Scientist: I'd like to go through this nanobody one mutation at a time. The target is a heavy metal transport/detoxification protein from Betaproteobacteria, possibly one domain of it. Its sequence is: MEHTFQVHGMTCGHCEMAIKKAVLRLDTQAQVQIDRSHDTVVVQTEQARETVAHVIAEEGYVVA
The binder we begin from, numbered like the target sequentially along the chain, is: QVQLVESGGGLVQAGGSLRLSCAASGSTSSIHSEGWYRQAPGKQRDFLAVIFSSGTIVYADSVKGRFTISRDNAKNTAYLQMNSLKVEDTAVYYCAALQRGEDADDYWGQGTQVTVSS

Here is the predicted structure of the unmutated complex.
């Protein structure tokens, strides 16, 4: 499954790695693509959209 | 440093229940979340459940409705209540203490075996 999120507060490259780490804890085979210029995170995973949104939010970002 | 000790594993019949415990000691104030994972032979480690310091709880879809994570902050202990167990739940179960951010180390217990017989 592919989930697309609007994620605010991604102001540096460390933000991308923190989000990727958090998602990979849910699914070691997940694919994560991040476009900070458009506030977009795309995740390919078997985990539910809400599950992924929660772990991104817990890293301190606003998920729309 | 954080040390984690799992307990409560064992042999259980299908349809049964088991409660796993994960006692944490050491520098526990740095922990952002505590989670449960499992690994069957020849498979990748699977996420099961996580409880965040905020109180937010997240479950993997595969166990939602059957497993419940909780925490006793006074004892620094997380629990995984497993109900309606199936043979496919057979695995080594690990608890983890997880930190926020790119550079944070994760701490893992040594694992406890859960075997579900039919």
């Amino acid at each position: 499954m592919e989930h697309t999120f609007q994620v605010h507060g991604m102001t540096c490259g460390h933000c991308e790695m923190a989000i990727k780490k958090a998602v990979l804890r849910l699914d070691t085979q997940a694919q994560v693509q991040i476009d900070r210029s458009h506030d977009t995170v795309v995740v390919q995973t078997e985990q539910a959209r809400e599950t992924v949104a929660h772990v991104i939010a817990e890293e301190g970002y606003v998920v729309a | 440093q954080v040390q984690l000790v799992e307990s409560g594993g064992g042999l259980v019949q299908a349809g049964g229940s088991l409660r796993l415990s994960c006692a944490a000691s050491g520098s526990t104030s740095s922990i952002h979340s505590e989670g449960w994972y499992r690994q069957a032979p020849g498979k990748q480690r699977d996420f099961l459940a996580v409880i965040f310091s905020s109180g937010t709880i997240v479950y993997a879809d595969s166990v939602k409705g059957r497993f419940t994570i909780s925490r006793d902050n006074a004892k620094n202990t997380a629990y995984l209540q497993m109900n309606s167990l199936k043979v496919e739940d057979t695995a080594v179960y690990y608890c983890a203490a997880l930190q926020r951010g790119e550079d944070a180390d994760d701490y893992w217990g040594q694992g406890t075996q859960v075997t579900v017989s039919s």
How does this starting design sit?

Colleague: Mostly on its CDR3, with CDR2 alongside. In CDR3, L98 rests against the target's R25, D106 forms a salt bridge with that same arginine, and E102 reaches the target's H14 and M17. R100 and G101 meet the acidic pair E58 and E59, while the backbone of A104 hydrogen-bonds to K21. In CDR2, F52 covers the target's V55 and E58, S54 and T56 hydrogen-bond to E58, and V58 lies on T51 and H54. H32 in CDR1 also meets E58, and framework residues Y37 and F47 touch R25 and L26. So the target offers two acids, two basic residues and a few greasy patches. One caution: the structures are models, and every effect on binding we discuss comes from a computed interface score, not an experiment.

Scientist: The first round pairs L98N with E102D. L98 sits on the target's R25; E102 hydrogen-bonds to H14 and also contacts M17. Where does this variant land relative to the current lead, our starting design?

Colleague: On par, by the prediction, so the starting design stays the lead. N98 still touches R25. D102 keeps H14 but gives up M17, and its backbone picks up K21. The shorter acid probably explains the lost M17 contact. Other small gains and losses around E58 and E59 accompany the pair, and neither mutation can be judged alone.

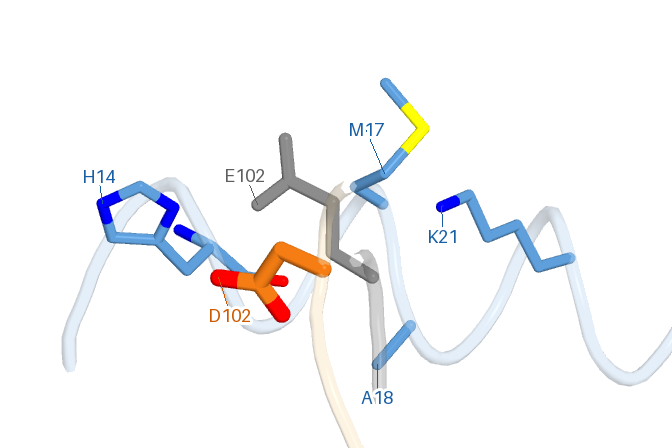
Close-up of E102D, with target residues H14, M17, A18 and K21 in blue, the old side chain in gray and the new one in orange. Throughout, dashed lines are the polar contacts of just the one model drawn; the text goes by what most predictions agree on, which may be fewer bonds.

Scientist: Next, F52L with G101F. F52 covers the target's V55 and E58, and G101 hydrogen-bonds to E59 through its backbone. Could the pair boost the binder's avidity for the target?

Colleague: No, it likely reduces binding, and the lead is unchanged. The model can't place either new side chain reliably, so there are no contacts to reason from. One possibility is that phenylalanine is simply too bulky where glycine was, but the pair doesn't separate that from the loss of the aromatic ring at 52.

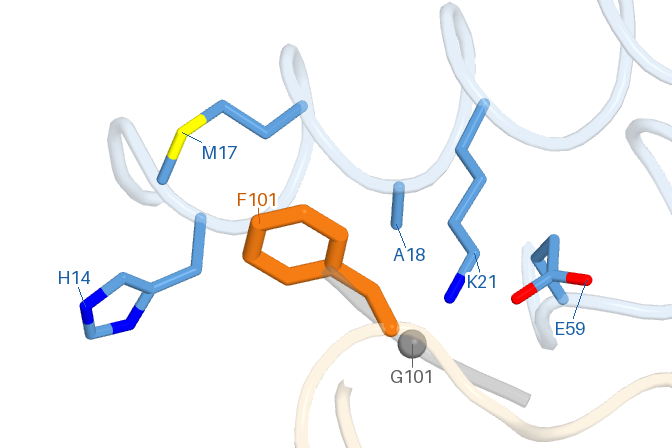
Close-up of G101F, with target residues H14, M17, A18, K21 and E59.

Scientist: R100E reverses a charge. R100 hydrogen-bonds to the backbone of the target's E58 and lies against E59. Does the variant weaken or strengthen the association?

Colleague: It weakens it, according to the prediction, so the starting design remains the lead. The glutamate has no dependable position in the model. A likely reason is charge: it puts a third acid beside E58 and E59, where like charges repel.

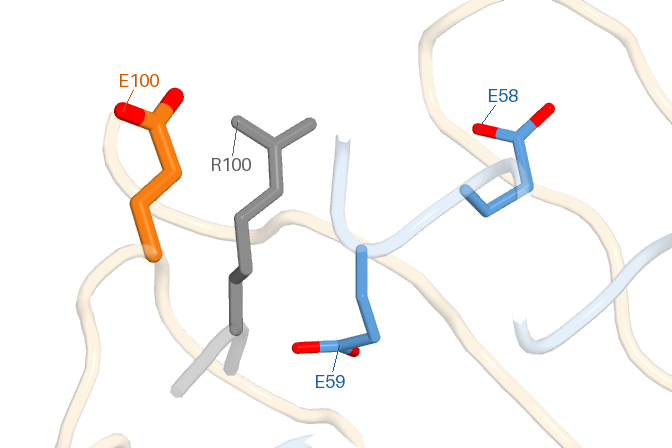
Close-up of R100E, the variant laid onto the earlier design's pose, with target residues E58 and E59.

Scientist: Then S54N together with R100A. S54 hydrogen-bonds to the target's E58, and R100 has the contacts we just described. Is this variant worth pursuing for binding?

Colleague: No, it's predicted to bind worse, and it isn't carried forward. Neither new residue settles into a trustworthy pose. Alanine removes the positive charge that faced the two acids, which may well matter, but S54N came along with it and the blame can't be divided.

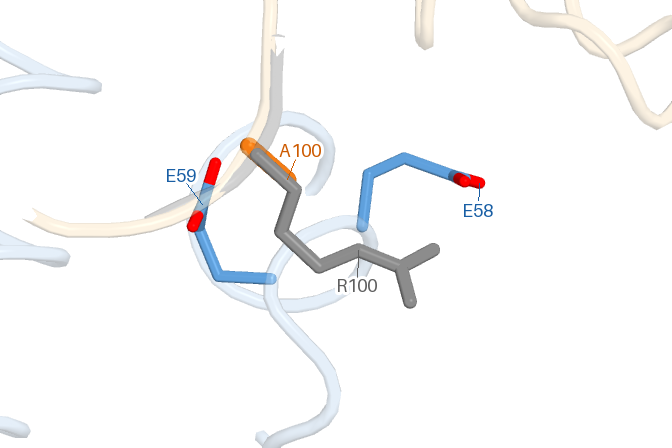
Close-up of R100A, with target residues E58 and E59.

Scientist: V58I with E102D. V58 lies on the target's T51 and H54, and E102 is back in its starting role at H14 and M17. What's the predicted consequence for target engagement?

Colleague: Probably no change in engagement, so the lead stands. I58 touches the same T51 and H54, and D102 this time holds both H14 and M17. Isoleucine is a close aliphatic relative of valine, so a small effect is unsurprising. F52 loses V55 and R100 loses its contact with E59, apparently without much cost.

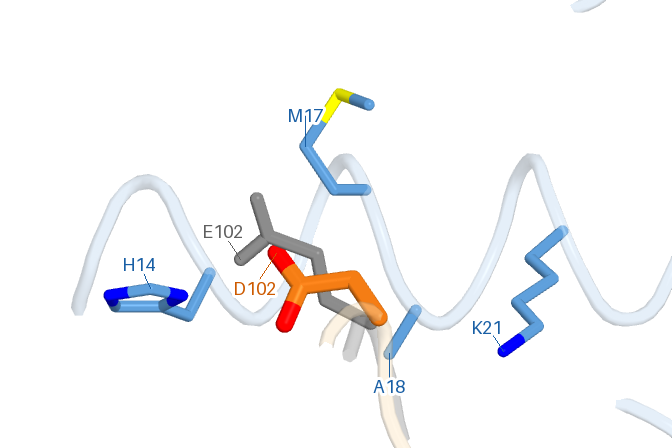
Close-up of E102D in the variant that also carries V58I, with target residues H14, M17, A18 and K21.

Scientist: Now S54L, again with E102D. S54 gives the hydrogen bond to the target's E58; E102 touches H14 and M17. Where does this one land against the current lead?

Colleague: Below it, in the model's ranking, and the starting design stays in front. Neither replacement has a pose worth trusting. Leucine's side chain can't hydrogen-bond to E58, which makes position 54 a suspect, though the pairing leaves that unproven.

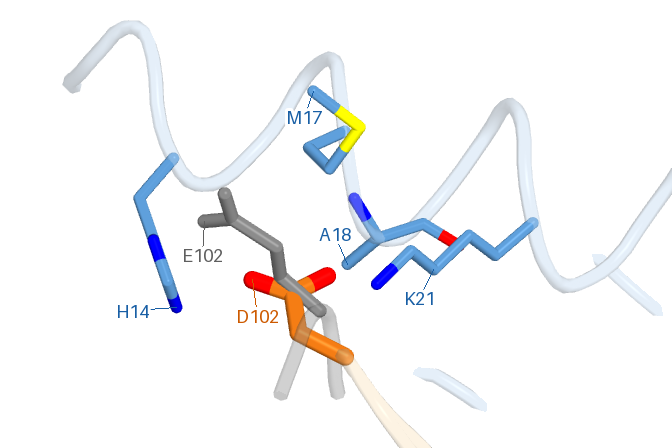
Close-up of E102D in the variant that also carries S54L, with target residues H14, M17, A18 and K21.

Scientist: S54I comes on its own, replacing the same serine that hydrogen-bonds to the target's E58. Could it boost avidity?

Colleague: No, it likely reduces binding, so the lead is kept. The isoleucine isn't placed with confidence either. Here nothing else has changed, so the predicted loss belongs to this position. The likely reason is that a greasy side chain offers a charged glutamate no hydrogen bond.

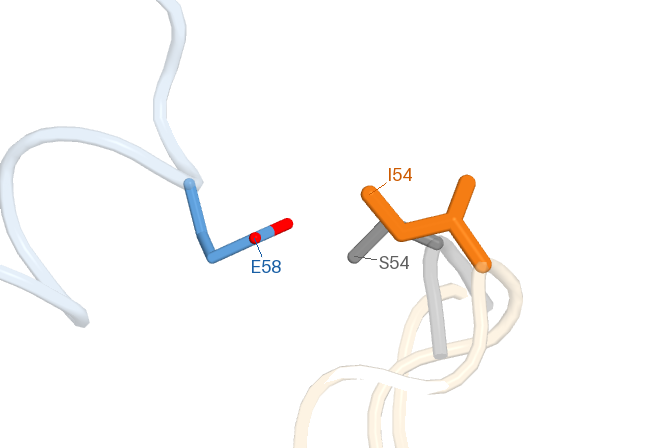
Close-up of S54I, with target residue E58.

Scientist: V58L plus L98H. V58 rests on the target's T51 and H54, L98 on R25. Does the pair weaken or strengthen the association?

Colleague: It strengthens it, by prediction, and this variant becomes the current lead. L58 still covers T51 and H54, and H98 still meets R25. H32 gains a hydrogen bond to E59 and E102 a backbone one to K21, while R100 lets go of E59. Leucine's larger greasy surface may help at 58, but the two mutations aren't separated.

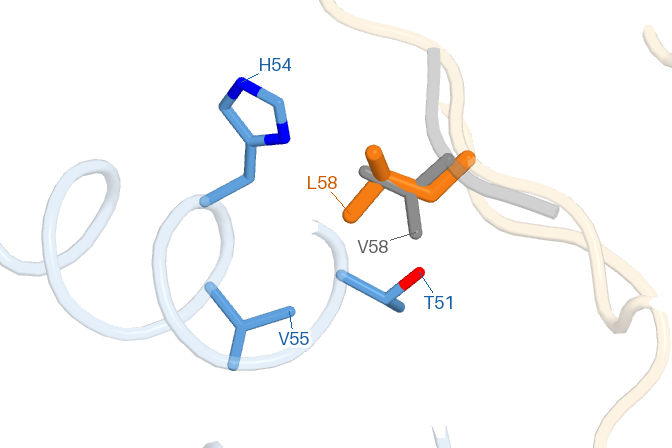
Close-up of V58L, with target residues T51, H54 and V55.

Scientist: On that new lead, R100L. The arginine now only hydrogen-bonds to the backbone of the target's E58. Is the variant worth pursuing?

Colleague: No, it's predicted to bind worse, and the lead stays put. L100 does lie against E59, but the hydrogen bond is gone, as are those from H32 and G101 to E59, and L58 no longer touches T51. Leucine carries no charge to answer the two acids, which is probably the main loss.

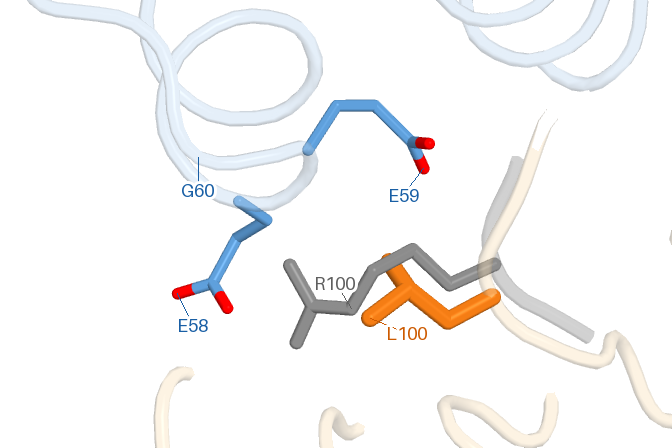
Close-up of R100L, with target residues E58, E59 and G60.

Scientist: H98F, then. H98 sits against the target's R25. What should we predict for engagement?

Colleague: Probably stronger engagement, and F98 joins the current lead. It occupies the same place on R25, and R100 regains its contact with E59, although H32 loses E58 and E59. This is a single mutation, so the gain is its own. A plausible reason is that a large aromatic ring sits well beside a positively charged arginine.

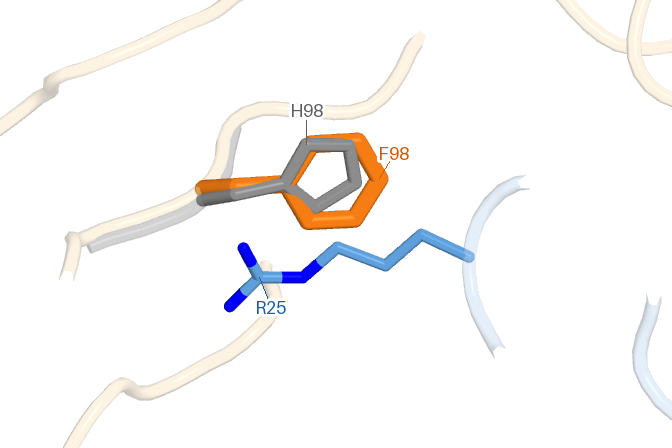
Close-up of H98F, with target residue R25.

Scientist: Y59M with A104M. Y59 only grazes the target's T51, and A104 gives K21 a backbone hydrogen bond. Where does that land?

Colleague: Below the current lead, on the computed ranking, so it's dropped. M104 keeps the backbone bond to K21, while M59 has no lasting contact with the target. The listed contacts barely change, so they don't explain the drop. Methionine's extra bulk at 104 is one candidate, the lost tyrosine another.

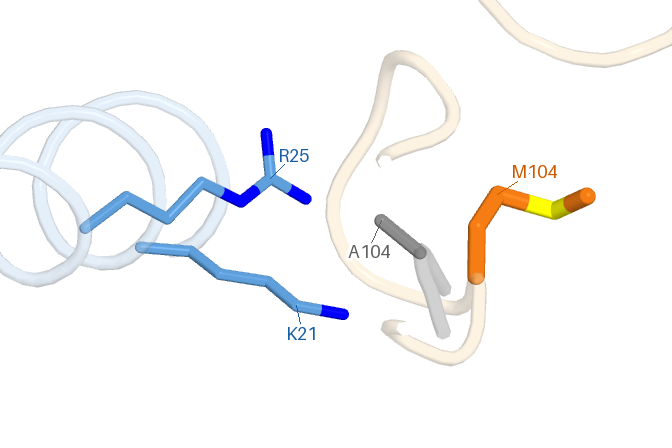
Close-up of A104M, with target residues K21 and R25.

Scientist: Q99E and A104G together. Both old residues work through their backbones, Q99 to the target's R25 and A104 to K21. Could this pair boost avidity?

Colleague: Yes, it likely boosts binding, and both mutations enter the current lead. Both backbone hydrogen bonds survive, and H32 settles on E58 again. E99 brings a negative charge near the positive R25, which may be favorable, though the model lists no new side-chain contact, and the credit can't be split between the two.

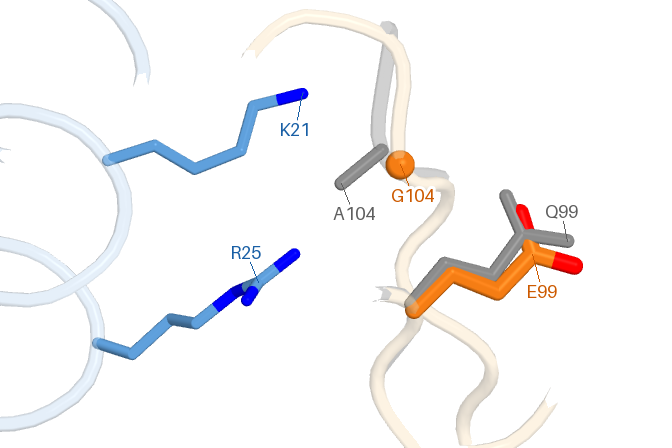
Close-up of A104G and Q99E, with target residues K21 and R25.

Scientist: D106N removes a charge. D106 holds the salt bridge with the target's R25. Weaker or stronger?

Colleague: Weaker, the prediction says, and D106 stays in the lead. N106 still hydrogen-bonds to R25, but an uncharged side chain can't make a salt bridge, which is the likely cost. H32 also loses its contact with E58.

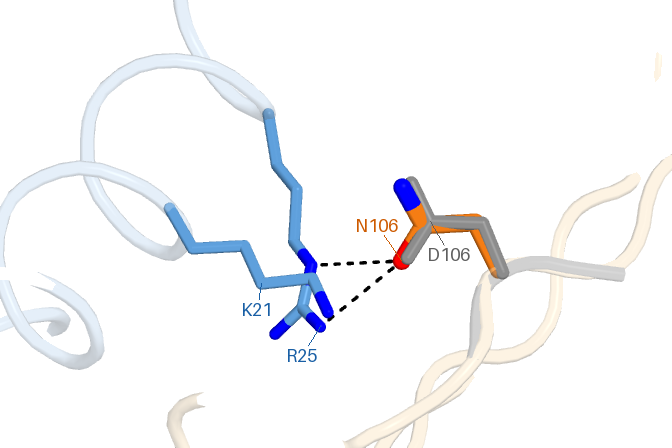
Close-up of D106N, with target residues K21 and R25.

Scientist: F52H with R100L. F52 covers the target's V55 and E58; R100 now hydrogen-bonds to the backbone of E59 and lies on it. Worth pursuing?

Colleague: No, it's expected to bind worse, and the lead is unchanged. H52 keeps E58 but loses V55, and L100 touches E59 without the hydrogen bond. Losing arginine's charge next to the acids probably contributes, as it seemed to when R100L was tried alone. What F52H adds isn't isolated.

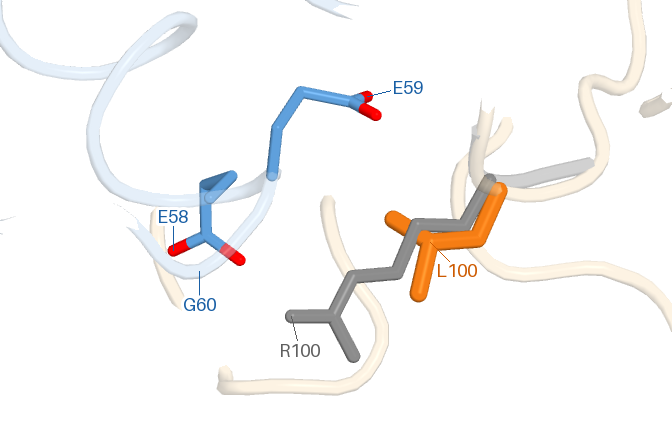
Close-up of R100L in the variant that also carries F52H, with target residues E58, E59 and G60.

Scientist: G101K by itself. G101 hydrogen-bonds to the target's E59 through its backbone. What happens to engagement?

Colleague: Probably much weaker engagement, a large predicted drop, so glycine stays in the lead. The backbone bond to E59 disappears, and K101 merely brushes K21. R100 shifts its hydrogen bond from E59 to E58 and leaves E59's surface. A long, positively charged side chain near another lysine is likely a poor exchange for a glycine.

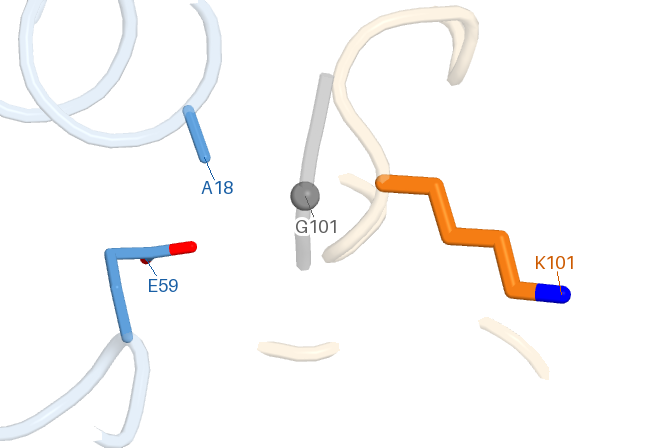
Close-up of G101K, with target residues A18 and E59.

Scientist: F52Y with Y59L. F52 sits on the target's V55 and E58, and Y59 just grazes T51. Where does the variant land?

Colleague: Below the current lead, as modelled, and it goes no further. Y52 holds on to E58 but not V55, L59 finds no stable contact, and H32 loses E58. Tyrosine is more polar than phenylalanine, which may suit greasy V55 less, but Y59L could equally be responsible.

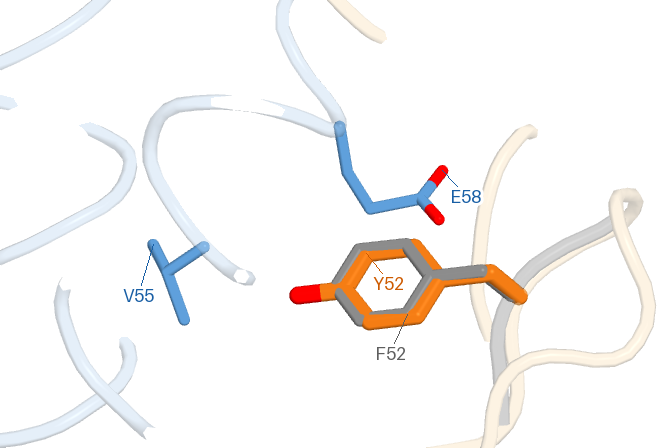
Close-up of F52Y, with target residues V55 and E58.

Scientist: E102A takes away a whole acid. E102 hydrogen-bonds to the target's H14, lies on H14 and M17, and uses its backbone to reach K21. Could losing it boost avidity?

Colleague: Yes, it likely boosts binding, and A102 goes into the current lead. The hydrogen bond to H14 is gone, yet A102 touches H14, M17 and also A18, and the backbone bond to K21 remains. A small, nonpolar side chain probably suits M17 and A18 better than a charged one.

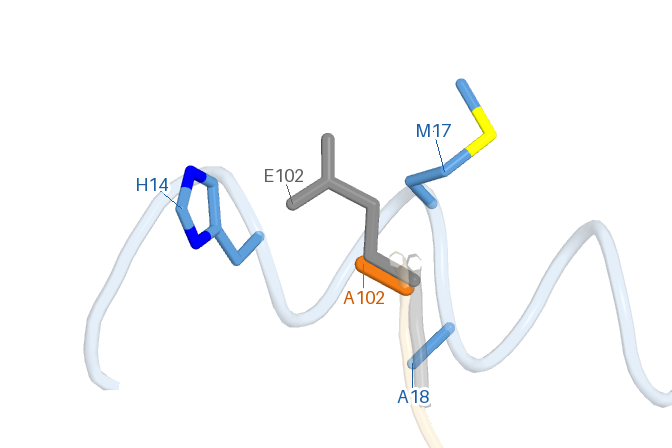
Close-up of E102A, with target residues H14, M17 and A18.

Scientist: And T56R? T56 hydrogen-bonds to the target's E58. Does the arginine weaken or strengthen the association?

Colleague: Neither, by prediction; it ranks level, so T56 stays. That's instructive, because R56 gains a salt bridge with E58 and contacts H54, as its charge would suggest. F52 loses V55 in the same model, which may offset the gain, but the contacts don't settle it.

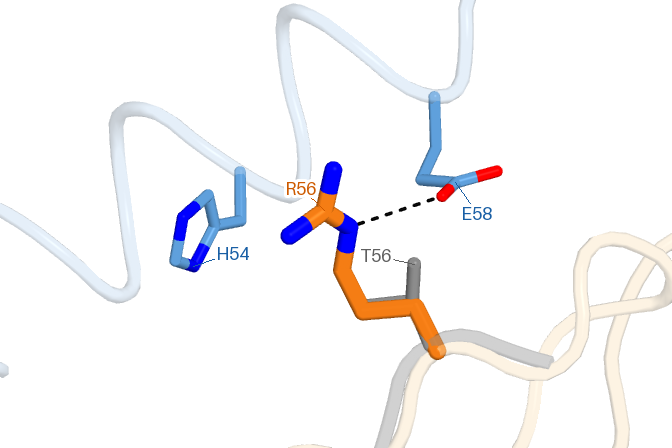
Close-up of T56R, with target residues H54 and E58.

Scientist: Which design is the overall best, then?

Colleague: The lead that took in E102A. Against the starting design it carries V58L, L98F, Q99E, E102A and A104G, and it's predicted to be far better, with a moderately confident interface. Its sequence is: QVQLVESGGGLVQAGGSLRLSCAASGSTSSIHSEGWYRQAPGKQRDFLAVIFSSGTILYADSVKGRFTISRDNAKNTAYLQMNSLKVEDTAVYYCAAFERGADGDDYWGQGTQVTVSS

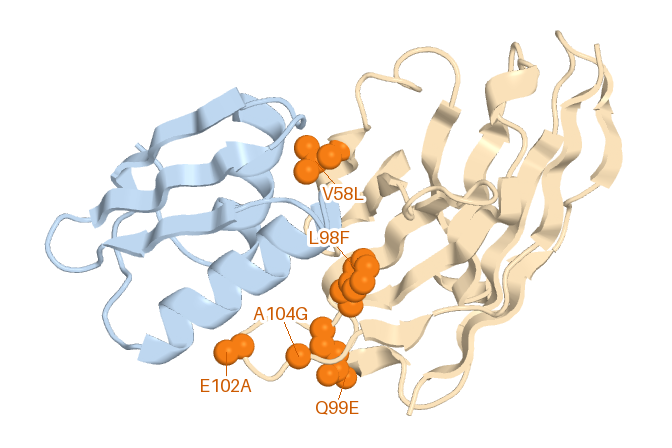
The whole final complex, target in pale blue and binder in pale orange, with the side chains that differ from the start as orange spheres.

Scientist: So what does this target want from a binder?

Colleague: The predictions favor matching charge where the target is charged and staying small where the fit is close. Opposite the target's E58 and E59, keep arginine at 100: glutamate and leucine each rank worse alone, and the pairs with alanine or leucine there fall too. Keep a small hydrogen-bonding serine at 54, since isoleucine alone loses ground. At 56, threonine is enough; arginine's extra salt bridge brings no predicted gain.

Around R25, keep the acid at 106 and favor an aromatic at 98, where phenylalanine beats histidine in a direct comparison. Glutamate at 99 is promising, but it's only been seen alongside A104G.

Scientist: And the tighter spots?

Colleague: Glycine at 101 looks essential: lysine alone is far worse, and phenylalanine fails in a pair. At 104, small residues look safer, since glycine came with a gain and methionine with a loss, both in pairs. At 102, beside H14, M17 and A18, alanine outranks glutamate, while aspartate never showed a gain.

At 58, an aliphatic side chain suits T51 and H54. Leucine arrived with a gain, though L98H came with it. At 52, keep phenylalanine over V55, and leave Y59 alone; every change at either ranked worse, but always in company, so those two lessons are the least certain.